# Shaping a minibinder for cyclic pyranopterin monophosphate synthase

The starting design is a helical minibinder of 80 residues that rests its third, fourth and fifth helices against bacterial cyclic pyranopterin monophosphate synthase.

Target: MSGLTHFDAAGHAHMVDVGGKQETQRIAIARGTIRMLPATFALIRDGKAKKGDVLGVARIAAIQGAKRTADLIPLCHPLALTRVAVDFELDDALPGVHCVVQVETFGRTGVEMEALTAVQVGLLTVYDMCKAVDRGMVITDVSVREKRGGKSGDWKAEDVAG

Starting binder: SKMAEVLKGLDFSDDDDLQKFVDAYIAEMGLTGVDEDEVFDDLKDVVQFLMNEMGLDNEDIAQVAEEPSAFETRIKWRRQ

The structures here are predicted, and every verdict on binding is computed from their interfaces rather than measured.

At the centre, binder residues Leu50, Met54, Leu56 and Val64 cover a target helix bearing Ile60 and Ile63. On one side, the binder's Asp60 pairs with target Lys67. On the other, its fifth helix meets the target loop around Asp53. Each candidate makes one substitution in the template, meaning the best binder so far.

## The Asp53 loop, the adjoining helix and the binder's frame

The first candidate changes threonine 73 to arginine in the binder's fifth helix. The threonine nestles against target Gly52 and Val57 and hydrogen-bonds to the backbone of Asp53. The substitution is predicted to impair binding severely, and no reliable bound arrangement emerges. A long, charged side chain probably cannot fit where threonine supplies both compact packing and a hydroxyl.

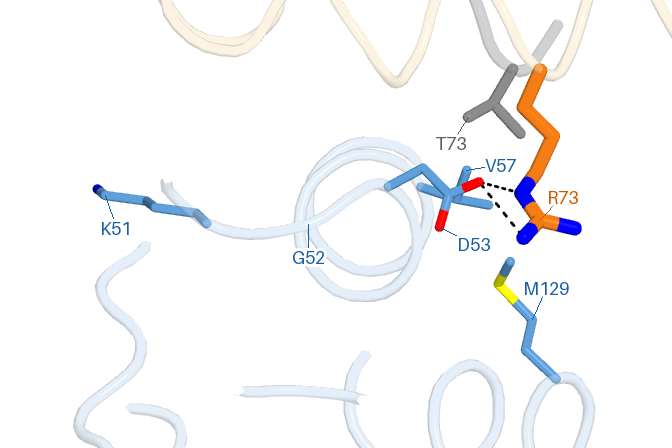
Threonine 73 to arginine, with the old side chain gray, the new one orange and target residues, including Gly52, Asp53 and Val57, blue. These views use one predicted model apiece and draw its polar contacts as dashes; only those that persist from model to model count as bonds in the text.

Next comes valine 64 to tyrosine, at a fourth-helix position that touches target Ile60. Predicted binding is greatly impaired, and again the binder cannot be placed with confidence. The aromatic ring is likely too large for the space between the helices.

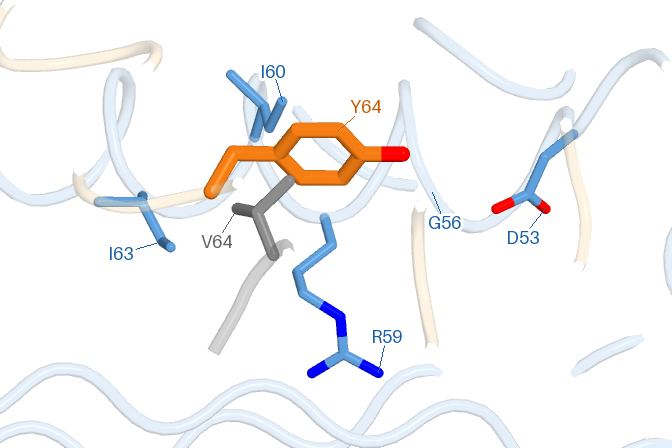
Valine 64 to tyrosine beside target Gly56, Arg59, Ile60 and Ile63.

In the second helix, alanine 27 to glutamate replaces a residue with no lasting target contact. Binding is predicted to stay about the same. The glutamate does not engage the target either, and the starting design remains the template.

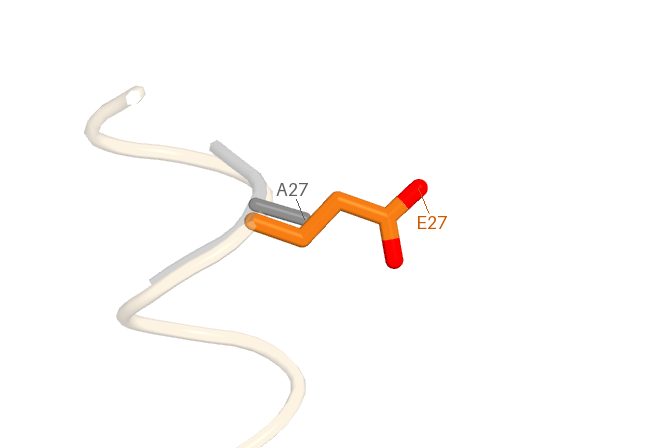
Alanine 27 to glutamate, with no target residue near enough to show.

Glutamate 67 to serine alters a binder loop residue that only grazes target Asp53. This candidate is predicted to improve binding and becomes the template. The serine hydrogen-bonds to Asp53, so the gain plausibly comes from offering that carboxylate a hydroxyl in place of a repelling negative charge.

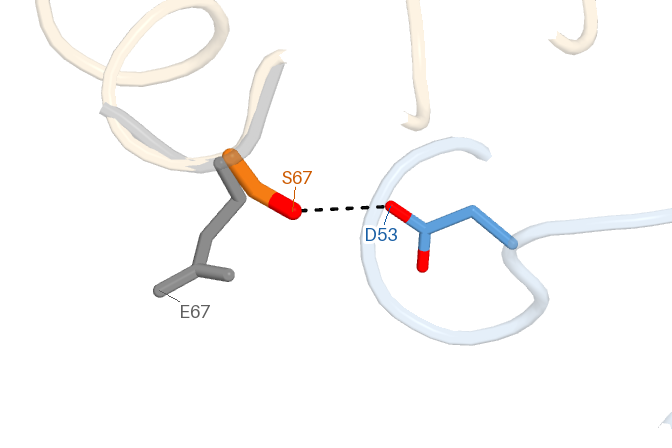
Glutamate 67 to serine beside target Asp53.

## Around the target's Ile60 and Ile63, and farther out

Arginine 74 to methionine changes a fifth-helix residue that has no consistent partner on the target. The result is a large predicted improvement in binding, and Met74 joins Ser67 in the template. The methionine lies against target Ile60, probably extending the hydrophobic interface where a charged group was poorly suited. Elsewhere, binder Asp57 gains a salt bridge to target Lys67, while binder Trp77 lets go of target Lys51.

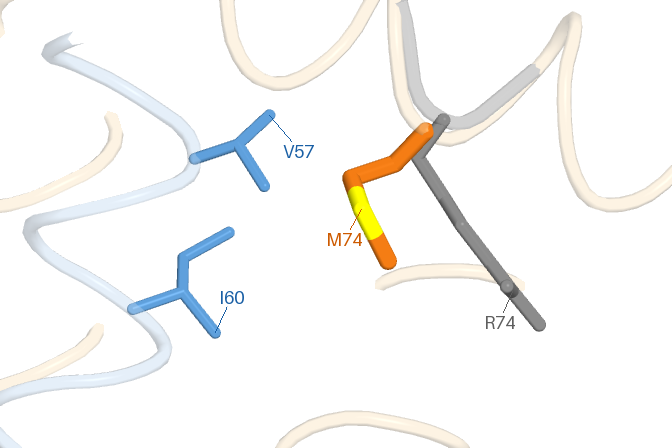
Arginine 74 to methionine near target Val57 and Ile60.

The next candidate takes leucine 56 to phenylalanine, in a binder loop that leans on target Ile63. Predicted binding hardly moves, so the template keeps leucine. The ring reaches target Ile60, Ile63, Gln64 and Lys67, but binder Asp57 loses its salt bridge. The broader packing and the lost charge pair may offset each other.

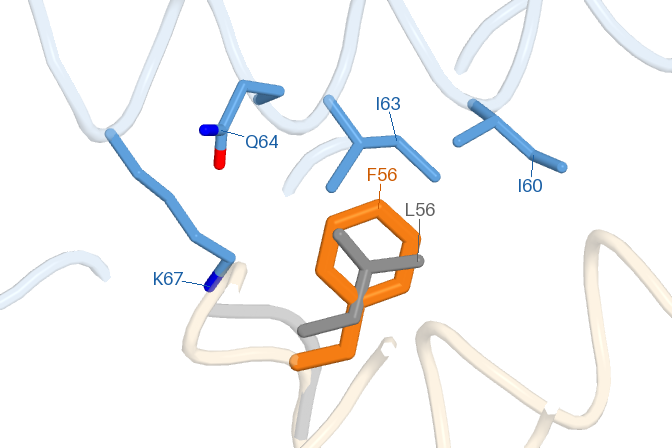
Leucine 56 to phenylalanine among target Ile60, Ile63, Gln64 and Lys67.

Lysine 2 to tyrosine falls in the first helix, where the lysine makes no sustained contact with the target. No real change in binding is predicted. The tyrosine also stays clear of the interface and is not retained.

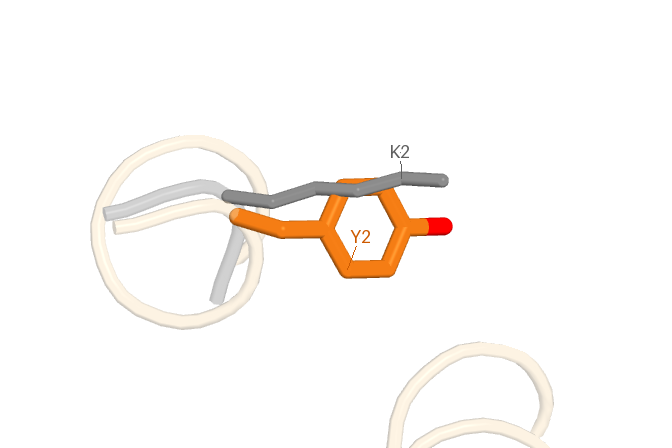
Lysine 2 to tyrosine, with no target residue in range.

Methionine 54 to glycine removes a third-helix side chain that rests on target Gln64 in the template. Binding is expected to be much the same, and the template stands. Glycine only skims target Gln64 and Arg68, which suggests that the methionine's packing now contributes little.

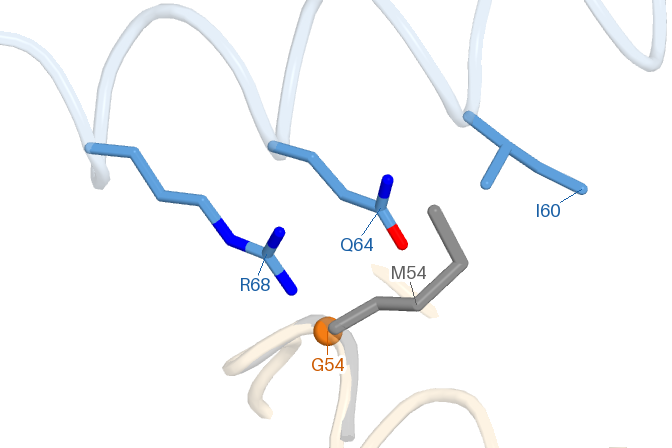
Methionine 54 to glycine near target Ile60, Gln64 and Arg68.

Methionine 74 to phenylalanine revisits the fifth helix's contact with target Ile60. This is predicted to impair binding, so methionine stays. The ring touches target Val57 as well as Ile60, but touching more does not mean fitting better. The site seems to prefer a slim, flexible hydrophobic chain to either a rigid ring or a charge.

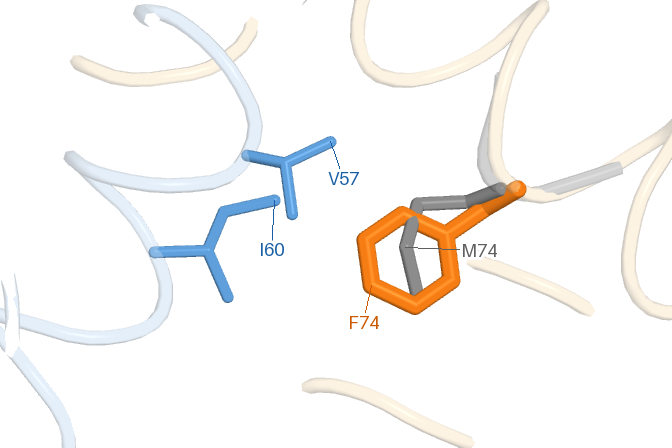
Methionine 74 to phenylalanine against target Val57 and Ile60.

## Target Lys67 and the binder helices across the site

Aspartate 60 to asparagine alters the fourth-helix residue that sits on target Ile63 and forms a salt bridge with Lys67. The prediction is a sharp impairment of binding. Asparagine keeps the packing but loses the salt bridge, and because the side chains are so alike in size, the missing charge is the likely cause. Binder Asp57 also parts from target Lys67, and binder Gln63 from target Arg59. A new salt bridge from binder Glu59 to target Arg83 does not compensate.

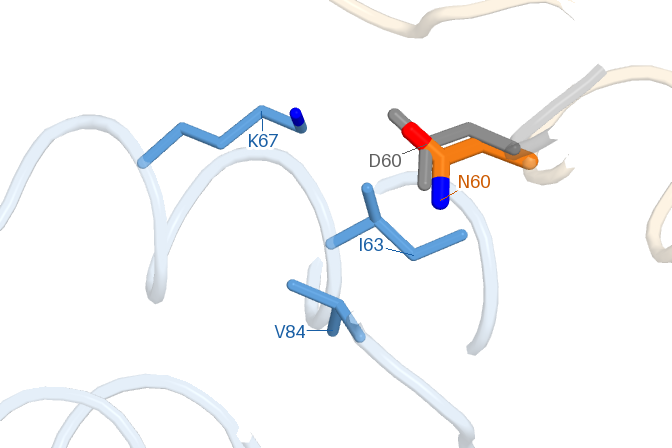
Aspartate 60 to asparagine near target Ile63, Lys67 and Val84.

In the third helix, glutamate 53 to glutamine changes a residue whose backbone hydrogen-bonds to target Arg68. Modelled binding holds level, and the template is unchanged. The hydrogen bond survives, presumably because it does not depend on the side chain's charge.

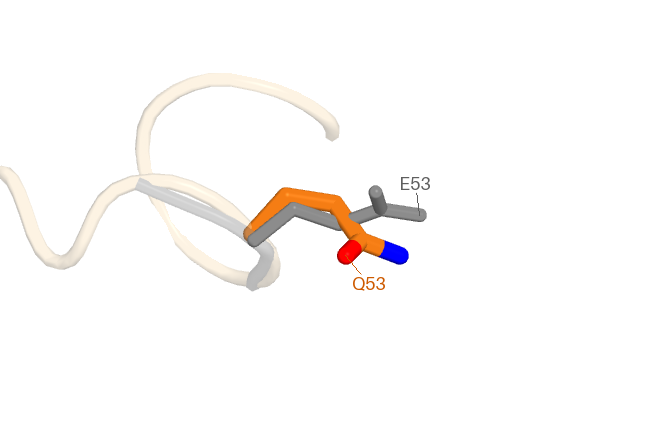
Glutamate 53 to glutamine, with no target residue close enough to draw.

Leucine 50 to methionine swaps a third-helix side chain that presses on target Ile60. The candidate is predicted to bind about as well as the template, which keeps leucine. Methionine makes the same contact, so a similarly sized hydrophobic residue appears to serve equally.

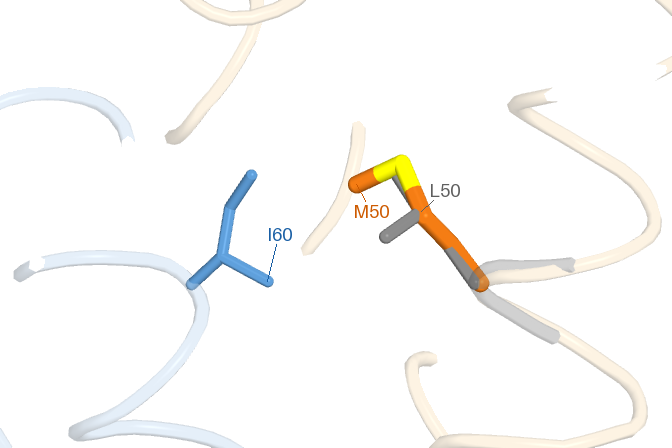
Leucine 50 to methionine beside target Ile60.

Glutamate 72 to lysine reverses a fifth-helix charge that has no regular target partner. This leaves predicted binding essentially unchanged. Lysine finds no partner either and is not carried forward.

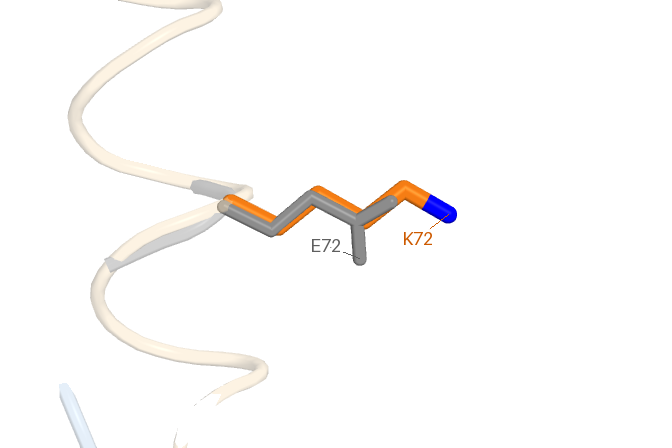
Glutamate 72 to lysine, with no target residue nearby to show.

## The target's strand edge and the helix beside it

Aspartate 60 to tyrosine puts an aromatic ring where the binder meets target Ile63 and pairs with Lys67. Binding is predicted to be heavily impaired. Tyrosine contacts target Ile63 and Val84 and hydrogen-bonds to the Val84 backbone, but cannot form the salt bridge. Binder Gly55 and Asp57 also lose their bonds to Lys67, and binder Leu56 shifts from Ile63 to Lys67. As with asparagine, removing the charge seems to unsettle the surrounding network.

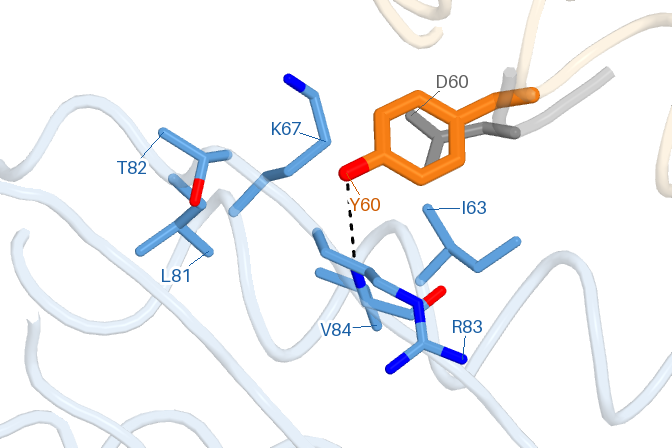
Aspartate 60 to tyrosine near target Ile63, Lys67 and Val84.

One position earlier, glutamate 59 to alanine shortens a side chain that just brushes target Thr82. The predicted effect on binding is negligible, and the template stays. Alanine makes no stable contact, suggesting that the glancing touch matters little.

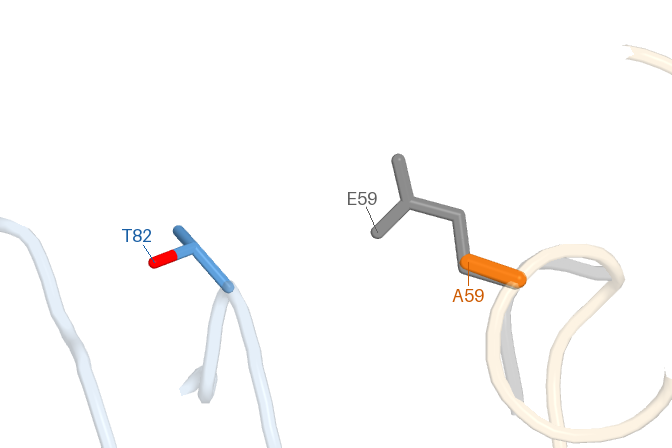
Glutamate 59 to alanine near target Thr82.

Leucine 56 to alanine trims the loop residue covering target Ile63. This substitution is predicted to impair binding greatly. Alanine leaves Ile63 and scarcely reaches target Lys67, and a new hydrogen bond from binder Ser69 to target Lys48 does not make up for it. Since phenylalanine is tolerated here, the position probably needs hydrophobic bulk.

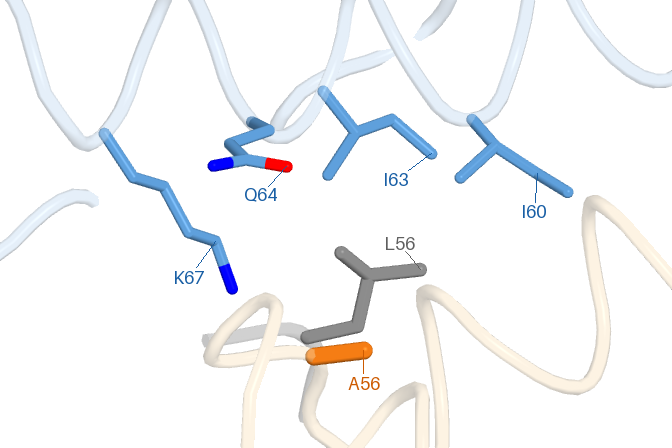
Leucine 56 to alanine among target Ile60, Ile63, Gln64 and Lys67.

Glutamine 63 to valine replaces a fourth-helix residue that lies along target Arg59 and hydrogen-bonds to it and to the backbone of Val84 and Val86. Predicted binding is impaired. Valine retains only a faint touch on Arg59, likely because it lacks both the reach and the amide needed to bond with the strand.

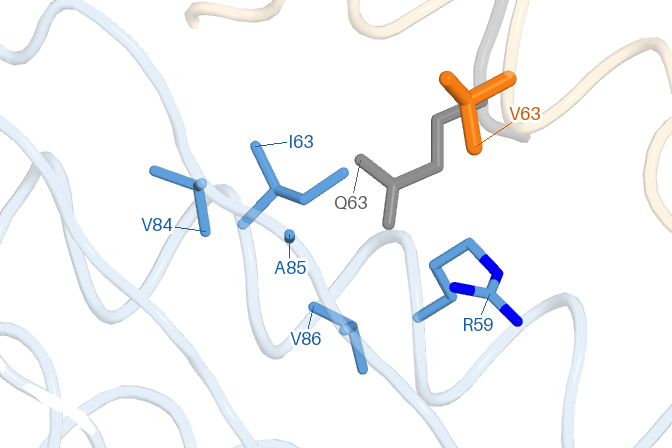
Glutamine 63 to valine near target Arg59, Val84 and Val86.

Leucine 50 to arginine brings a charge to the third helix's contact with target Ile60. The candidate is predicted to impair binding. Arginine makes no settled contact, while binder Met51 moves onto Ile60 and binder Trp77 returns to target Lys51. Unlike leucine or methionine, arginine probably suits this nonpolar patch poorly, prompting the binder to shift.

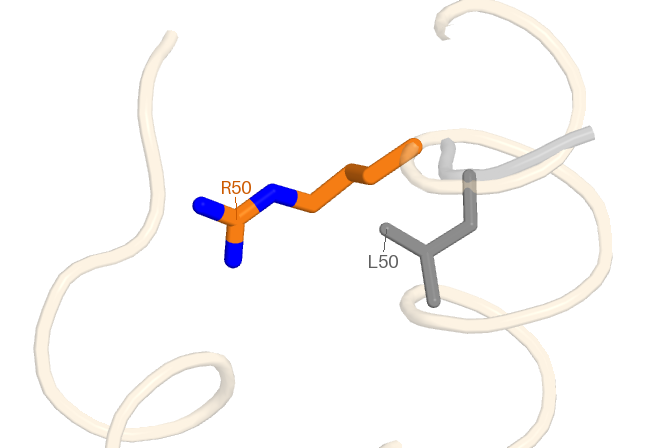
Leucine 50 to arginine, with the old binder overlaid on the new pose and no target residue close enough to draw.

## The whole interface

The best design carries glutamate 67 to serine and arginine 74 to methionine. Its interface is modelled confidently, and it is predicted to bind far better than the starting design.

Final binder: SKMAEVLKGLDFSDDDDLQKFVDAYIAEMGLTGVDEDEVFDDLKDVVQFLMNEMGLDNEDIAQVAESPSAFETMIKWRRQ

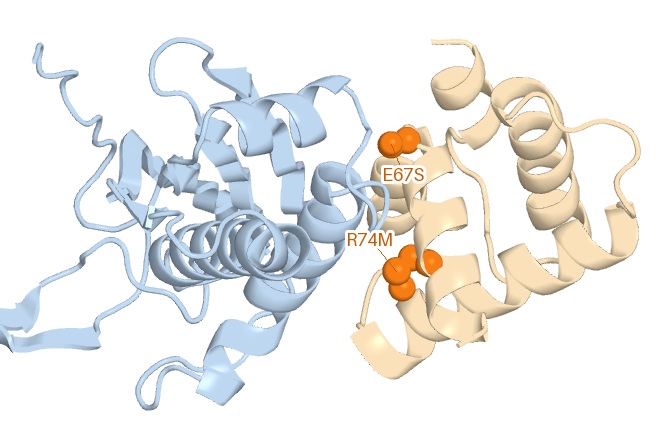
The final complex, with the target pale blue, the binder pale orange and the substituted side chains Ser67 and Met74 as orange spheres.

The predictions favor a well-fitted hydrophobic cover over target Ile60 and Ile63. On the binder, that means leucine or methionine at 50, a bulky leucine or phenylalanine at 56, compact valine at 64 and flexible methionine at 74.

Around that core, they favor specific polar partners. Binder Asp60 supplies a negative charge for target Lys67, binder Gln63 offers an amide to target Arg59 and the neighbouring strand, and binder Ser67 and Thr73 bring small hydroxyl side chains to the target's Asp53 loop. The substitutions tried at binder positions 2, 27, 53, 54, 59 and 72 make little predicted difference.

The binder changes they disfavor are removing the charge at 60 or the amide at 63, shrinking 56, putting arginine at 50, 73 or 74, and placing an aromatic ring at 64 or 74.